The target is ribose-5-phosphate isomerase A from Stenotrophomonas maltophilia.

Target sequence: MSEAKRLAAEKAIEYVEDGMIVGVGTGSTVAYFIDALARIQHRIKGAVSSSEQSTARLKQHGIEVIELNHSGNLSLYVDGADECDANKCLIKGGGAALTREKIIAEASERFICIIDPSKQVPVLGRFPLPVEVIPMARSLVARQIRDMTGGQPTWREGVVTDNGNQILDIHNLQITDPEKLERELNQLPGVVCVGLFARRRADVVIVGGEPPVVL

Starting binder sequence: NRLEYLEYFLKRMEKYFKEHPEGREFYERYLKLYEEYKKTGSEKIYEKLLKYIDIFYRFENNDDFDAYEAFLR

A model of the two together, with the target as the first chain:
């Protein structure tokens, strides 16, 4: 499994062009991408980071971390996912970085999703759907989501996002219309971000393997 | 249904912890609770199993052994 993650990340390097500011996601697959990016860091201007975790790794390699407010729109964003369906819709947020990840995806012309084969699913929702919430709204939002979806929310205890917020994980969903669910959940007062990436989904999916498969 | 959901994660944990034997006890505790849930239908046991799933994917995504150890204590 780790080899598949590394191979997907290394294939994604082929999409990096001279002079780019590269958007960089979060998680173990992206860690391989950051390590690979470091080997060509002389070719890029720097990176926009989705998390304090990724910022730390970029800085360890000496890659300049650029604020999104100062970079303009990006040509390329590379990130993993917790699930990916046949339409390149994603569940993200297992690492609690979903809000900044979605912001960077929105700012980017091309979103390359790097995954191992275990992340491919026919229907999204077996991986519990993360929802970032303002703390005072946690219980209210949980009840609303249970009533709307029939899924079972749990509070991700002990986790505070980089934005100071909390995470609900919505278990046992069958998400047949990801774009609709993303929209409906995102409108609830107190929801900061929904872990569905369907309105802005991946443009390219790289599934690690020998050889990697580009979808 | 709930049993299919829990069984999906049982199989995923078994596969993961073959490559990460230091976490084998986590898998064995989940399996024991899963078997008890099959026998009893206990809502309390179901909620525990969901918490195991929450911890598991922190492991899977971040190799977060500190959360794993804290949970086991």
């Amino acid at each position: 499994m780790s080899e598949a993650k590394r191979l997907a990340a290394e294939k994604a390097i082929e999409y990096v062009e001279d002079g780019m500011i590269v958007g960089v996601g979060t998680g173990s697959t992206v860690a391989y991408f950051i390590d690979a990016l470091a080997r060509i860091q002389h070719r890029i201007k720097g990176a926009v980071s989705s998390s304090e975790q990724s910022t730390a790794r970029l800085k360890q390699h000496g890659i300049e971390v650029i604020e999104l407010n100062h970079s303009g729109n990006l040509s390329l964003y590379v990130d993993g996912a917790d699930e990916c369906d046949a339409n390149k819709c994603l569940i993200k947020g297992g690492g609690a970085a979903l809000t900044r990840e979605k912001i960077i995806a929105e700012a980017s012309e091309r979103f390359i999703c790097i995954i191992d084969p275990s992340k491919q699913v026919p229907v999204l929702g077996r991986f519990p759907l993360p929802v970032e919430v303002i703390p005072m709204a946690r219980s209210l939002v949980a009840r609303q989501i249970r009533d709307m979806t029939g899924g079972q929310p749990t509070w991700r205890e002990g986790v505070v996002t980089d934005n100071g917020n909390q995470i609900l994980d919505i278990h046992n969903l069958q998400i047949t219309d990801p774009e609709k669910l993303e929209r409906e959940l995102n409108q609830l007062p107190g929801v900061v971000c929904v872990g569905l990436f369907a309105r802005r989904r991946a443009d390219v999916v790289i599934v690690g393997g020998e050889p990697p498969v580009v979808l | 249904n709930r049993l299919e959901y829990l069984e999906y994660f049982l199989k995923r944990m078994e596969k993961y912890f073959k490559e990460h034997p230091e976490g084998r006890e986590f898998y064995e505790r989940y399996l024991k609770l899963y078997e008890e849930y099959k026998k009893t239908g206990s809502e309390k046991i179901y909620e525990k199993l969901l918490k195991y799933i929450d911890i598991f994917y922190r492991f899977e995504n971040n190799d977060d052994f500190d959360a794993y150890e804290a949970f086991l204590r």

All structures and effects on binding described here were computed by a structure prediction model, and none was measured.

## Variant 1: Y57M/R58M/N61S

These replacements lay in the binder's third helix. The starting design had no reliable placement on the target, so the old residues had no known partners. Predicted binding was weaker. The variant could not be placed reliably either, leaving no contacts to explain the loss.

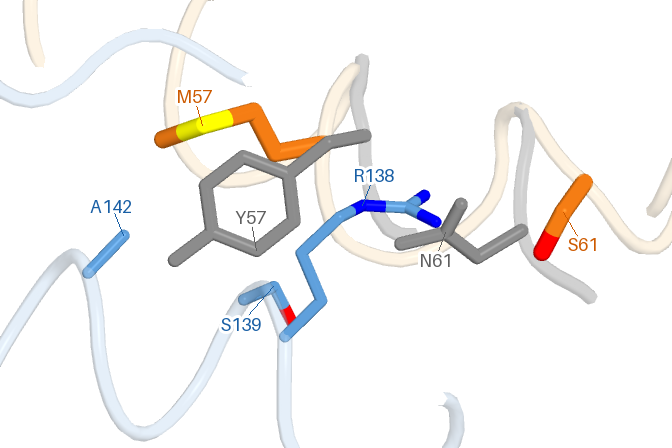
Y57M and N61S near target R138, S139 and A142, with the old binder overlaid on the new pose, old side chains gray, new ones orange and target residues blue. These views use one predicted model apiece and draw its polar contacts as dashes; the description keeps to bonds found in a majority of the models.

## Variant 2: E47S/L50N/Y57N

Small polar side chains replaced three residues in helix 3 of the starting design, again without known partners. Computed binding stayed about the same. The binder's position remained uncertain, and the starting design was kept.

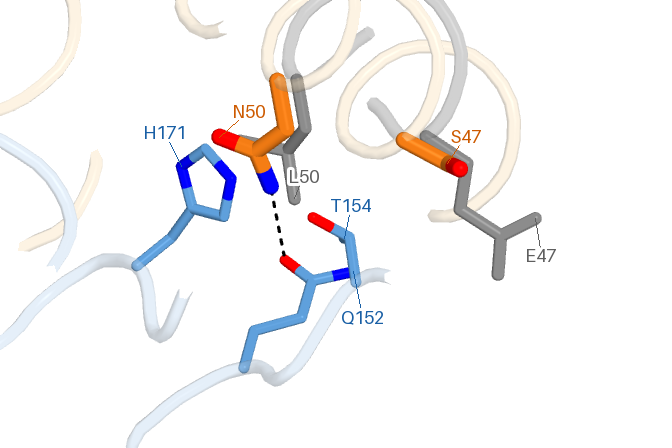
L50N and E47S with target Q152, T154 and H171.

## Variant 3: N61D

Binder N61 in helix 3, whose contacts were unknown, became aspartate, which has nearly the same shape but a negative charge. Predicted affinity was higher, and this became the best design so far. The binder now had a well-defined position, with D61 forming a salt bridge to target K5. That attraction probably outweighed repulsion from nearby target D82.

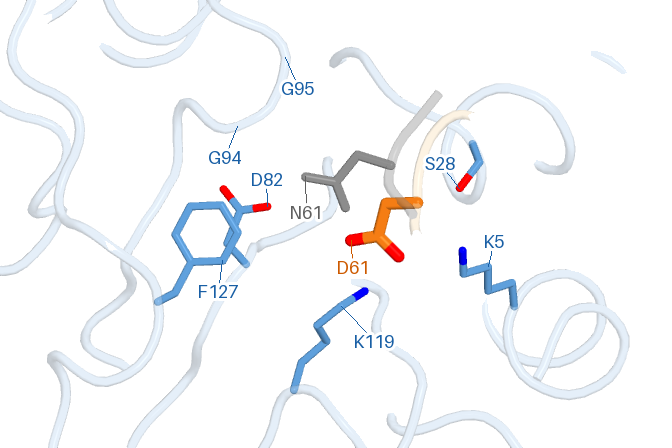
N61D with target residues including K5, D82 and K119.

## Variant 4: Y8W/F9W/L72Y

In helix 1, Y8 rested against target R126 and F9 only grazed it, while L72 in helix 4 had no lasting contact. Computed binding went up, and all three replacements were carried forward.

W8 stayed against target R126. W9 hydrogen-bonded to that residue's backbone and lay across target R126, F127 and P128. Elsewhere, binder Y57 gained contact with target G94 and hydrogen bonds to target R156 and D169. Tryptophan offers a broader ring than phenylalanine and an NH donor, making F9W a plausible contributor, though it was not tested alone.

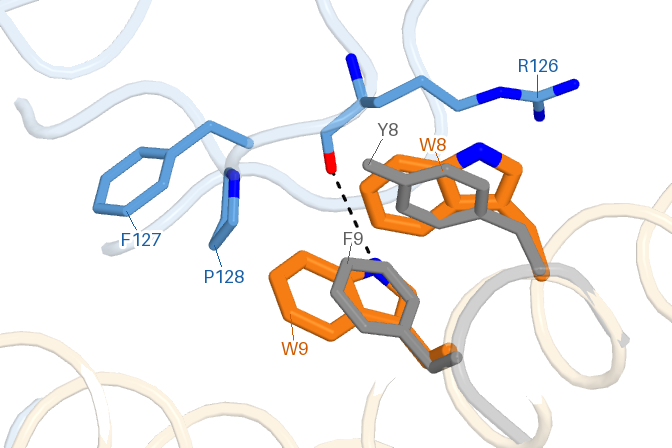
F9W and Y8W with target R126, F127 and P128.

## Variant 5: K11E/I45V/D54S/Y57A

K11 in helix 1 and I45 in helix 3 made no consistent target contact. Further along helix 3, D54 hydrogen-bonded to target T154 and H171 but sat near the negative charge of target D169. Binder Y57 covered target G94, F127 and P128 and hydrogen-bonded to R156 and D169. The variant was a better predicted binder and became the best design so far.

S54 kept the aspartate's hydrogen bonds and added one to target D169, so a neutral hydroxyl may have turned a repulsion into an attraction. A57 touched only target F127, while binder R58 settled against target G94 and R156, and the backbone of binder L50 bonded to target H171. The credit cannot be divided among the replacements.

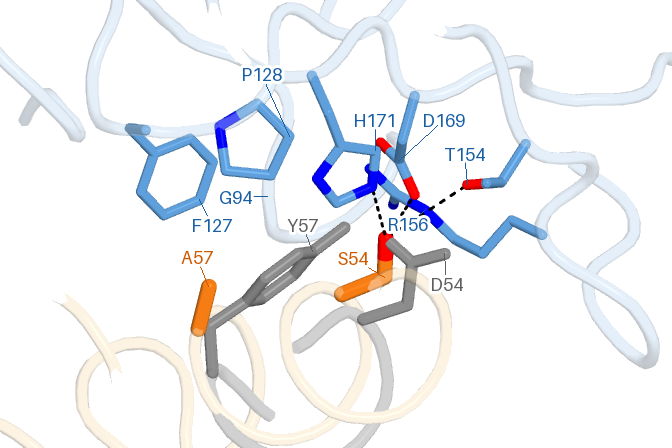
D54S and Y57A with target residues including F127, T154, D169 and H171.

## Variant 6: E47Q/R58M/N62L/D63E

In helix 3, E47 had no regular partner, R58 lay against target G94 and R156, and N62 brushed target G27. D63, in the following loop, made no lasting contact. Predicted binding was weaker.

Q47 grazed target P153 and T154, M58 met target V159, and L62 met target G95. E63 touched target S28 and formed a salt bridge with target K5. However, binder D61 lost its own bridge, which in the best design so far went to target K119, and W9 slid from target R126 toward F127 and P128. The new contacts may have displaced more useful ones.

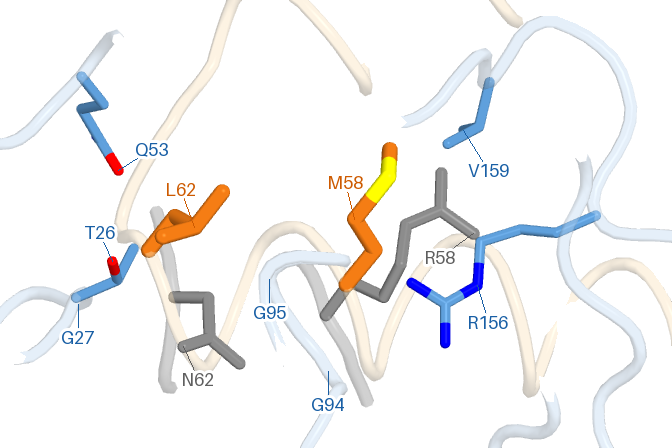
N62L and R58M with target residues including G27, G95, R156 and V159.

## Variant 7: N62L

The replacement of binder N62, which lightly touched target G27, was next made alone. Computed binding went down. L62 only skimmed target G27, Q53 and G95, while W9 lost its packing against target R126 and R58 left target G94. Leucine apparently found too little nonpolar surface here to repay those disturbances.

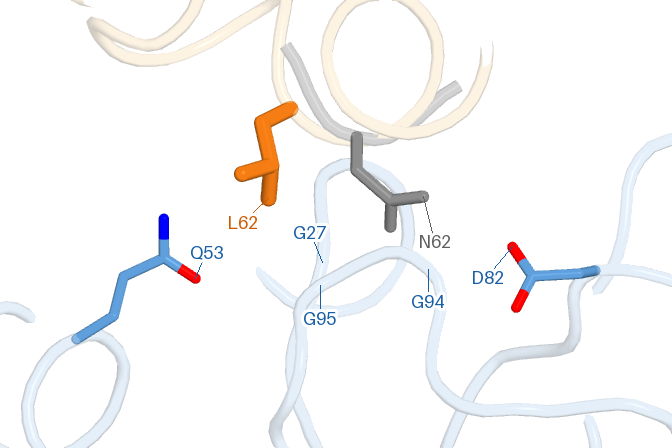
N62L with target G27, Q53, D82, G94 and G95.

## Variant 8: D61Y

Tyrosine replaced binder D61, which leaned on target K119 and formed a salt bridge with it, close to acidic target D116. The result was a poorer predicted binder. Y61 contacted target D82, K119 and F127, and its backbone hydrogen-bonded to target K5 and K119. Meanwhile, W9 let go of target R126 and S54 lost its bond to target D169. A large neutral ring seemed no substitute for the charge pair.

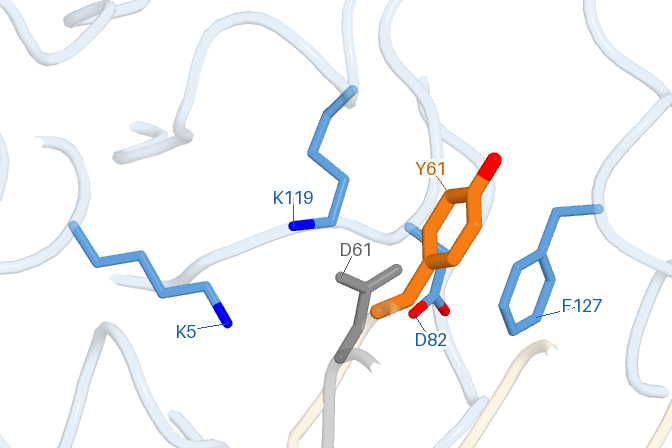
D61Y with target K5, D82, K119 and F127.

## Variant 9: R58M

Binder R58 rested on target G94 and R156, bringing two positive charges together, and methionine removed one of them. Predicted affinity was lower. M58 kept both contacts, but W9 lost its hydrogen bond to the backbone of target R126. The local contacts do not explain the result, since relieving repulsion would ordinarily help.

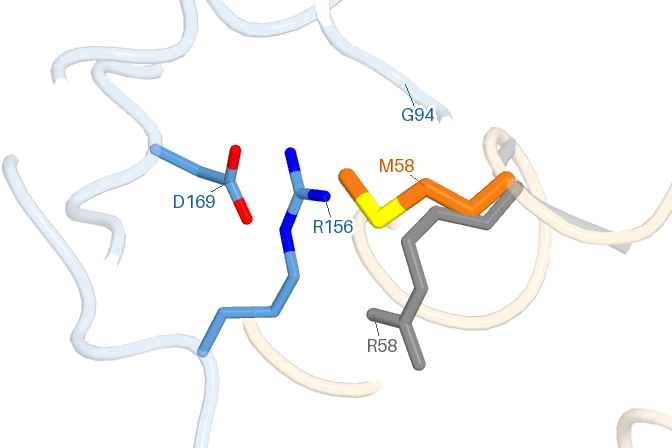
R58M with target G94, R156 and D169.

## Variant 10: Y5N/E43H/L50Q

Y5 in helix 1 lay against target H171 and N172, hydrogen-bonding to the histidine. In helix 3, E43 grazed target Q152, and L50 covered target Q152, T154 and H171. Computed binding went down sharply.

N5 bonded to target R126 instead, H43 still grazed target Q152, and Q50 kept the leucine's contacts except target T154. Hydrogen bonds from W9 to target R126 and from S54 to target D169 disappeared. Although these target strand residues are polar, they probably favor aromatic and aliphatic cover, which the amides supplied poorly.

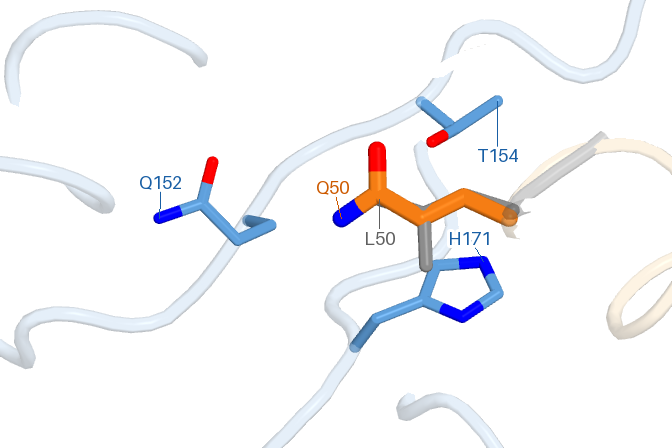
L50Q with target Q152, T154 and H171.

## Variant 11: W8Y/S54H/N62F/F65E

Binder W8 rested on target R126, S54 bonded to target T154, D169 and H171, and N62 brushed target G27. F65 in helix 4 had no stable partner. Predicted binding was weaker.

Y8 stayed on target R126, and F62 spread over target G27, D82, G94 and G95. H54 reached target R156 but kept only the bond to D169. Binder K51 also lost its salt bridge to target E157, and Y46 left target Q152. Disruption along helix 3 may have outweighed the added packing.

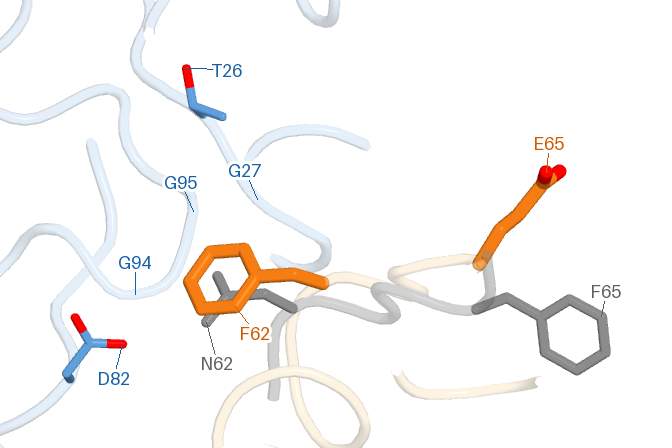
N62F and F65E with target T26, G27, D82, G94 and G95.

## Variant 12: S54H

Here histidine alone replaced the serine that bonded to target T154, D169 and H171. Predicted affinity was lower. H54 again leaned on target R156 and bonded only to D169, and the backbone of L50 again lost its bond to target H171. Histidine was probably too bulky to reproduce serine's close hydrogen bonding with the strands.

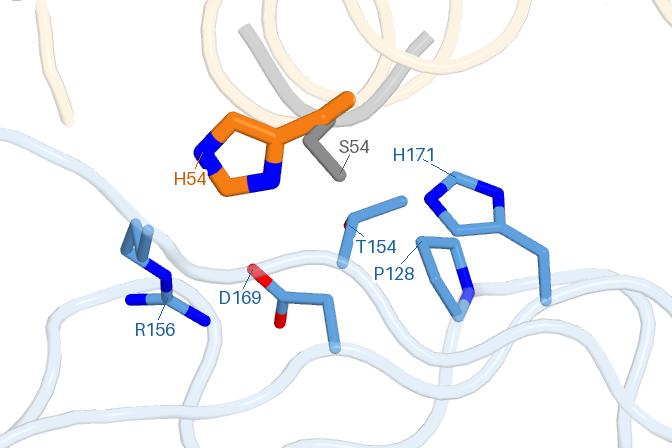
S54H with target P128, T154, R156, D169 and H171.

## Variant 13: Y5N/A57W/D61S/N62H

Before replacement, Y5 contacted target H171 and N172, A57 touched target F127, D61 paired with target K119, and N62 skimmed target G27. This variant was a much poorer predicted binder.

The binder shifted on the target. W57 made broad contact around target F127 and R156, and H62 bonded to target D82 and G95. However, N5 no longer reached target H171, and S61 made backbone hydrogen bonds with target S28 in place of the salt bridge. Losing those anchors is a likely cause, though the bulky tryptophan may also have displaced the helix.

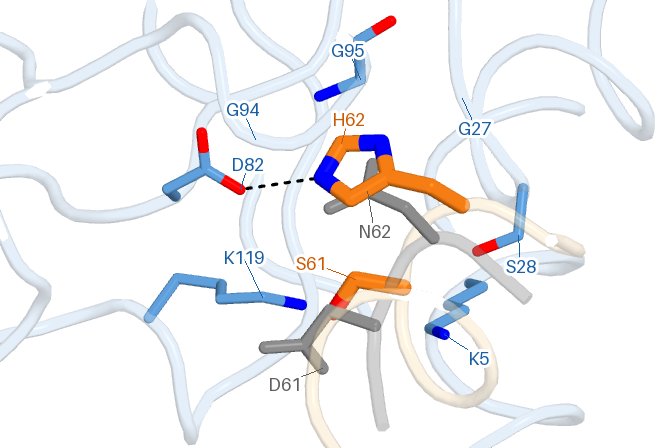
D61S and N62H with target residues including S28, D82, G95 and K119.

## Variant 14: M13I/Y46F/D61V

M13 in helix 1 had no persistent contact, while in helix 3, Y46 lay against target Q152 and D61 paired with target K119. Predicted binding was far weaker. The binder could no longer be placed reliably, so no new contacts could be read. Loss of the aspartate is the leading suspect, since N61D alone had first established a defined position, but the other replacements may have contributed.

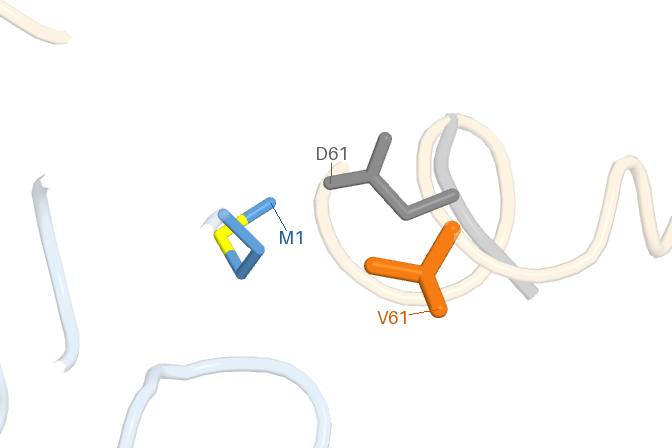
D61V with target M1, the old binder overlaid on the new pose.

## Variant 15: W8Y/E11K/L49M/A57Y

Three of these replacements restored starting residues. W8 had touched target R126 and A57 target F127, while E11 and helix 3's L49 lacked regular partners. Computed binding went down.

Y8 kept its place, and Y57 covered target G94, F127 and P128 and bonded to R156. Yet L50, S54 and R58 lost the contacts they had gained in variant 5. This suggests that a small residue at binder position 57 lets its neighbors engage, although no variant isolated that effect.

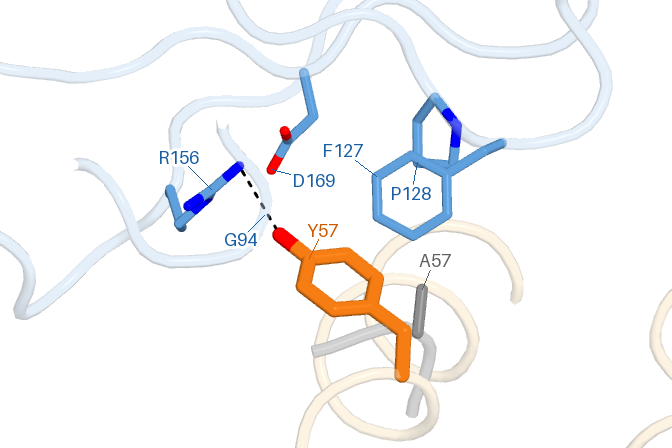
A57Y with target G94, F127, P128, R156 and D169.

## Variant 16: Y5H/Y46H/I53G

Binder Y5 and helix 3's I53 both pressed against target H171, and Y46 rested on target Q152. Predicted affinity was much lower.

H5 preserved the tyrosine's contacts, but H46 only grazed target Q152 and G53 had no lasting contact. The binder shifted, and W9 lost its hold on target R126. Glycine removes a packing side chain and tends to destabilize helices, so I53G may have mattered, but it was not tested separately.

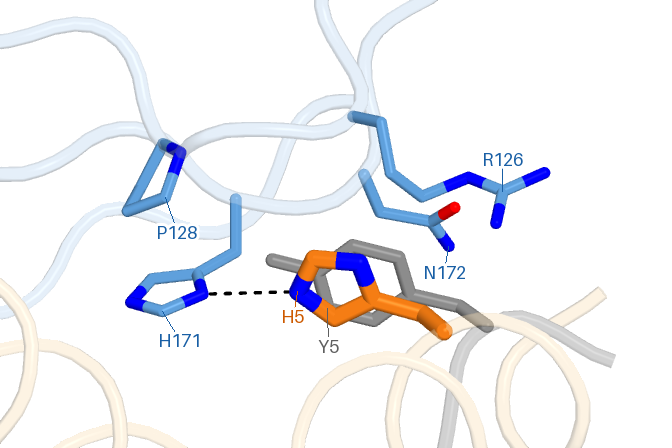
Y5H with target R126, P128, H171 and N172.

## What the predictions favor

The best design overall was variant 5, carrying Y8W/F9W/K11E/I45V/D54S/Y57A/N61D/L72Y. Its predicted binding was far stronger than that of the starting design, and its interface was modelled with confidence.

Final binder sequence: NRLEYLEWWLERMEKYFKEHPEGREFYERYLKLYEEYKKTGSEKVYEKLLKYISIFARFEDNDDFDAYEAFYR

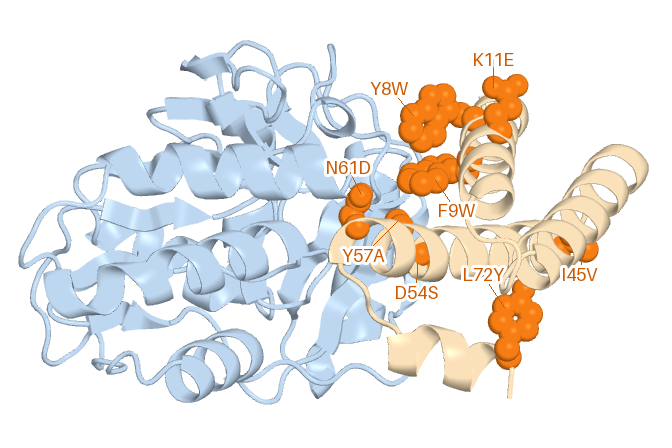
The final complex, with the target pale blue, the binder pale orange and side chains that differ from the start as orange spheres.

Binder helices 1 and 3 carried the interface. The clearest preferences, supported by single replacements, were for aspartate at position 61, within reach of a target lysine, and for small, neutral serine at 54, hydrogen-bonding to target T154, D169 and H171. Single replacements also favored arginine over methionine at 58 and asparagine over leucine at 62.

Evidence from combined replacements favored aromatic or aliphatic side chains at binder Y5, Y46, L50 and I53 over the target surface around Q152 and H171. It also favored tryptophans at 8 and 9 against target R126, and alanine at 57 beside target F127. Binder K51 paired with target E157 but was never varied.

The predictions argued against removing the charge at 61, adding bulk at 54, 57 or 62, and placing small or polar residues where larger nonpolar groups covered the strands. Extra contacts from a bigger side chain repeatedly failed to raise predicted affinity when established hydrogen bonds or salt bridges were lost.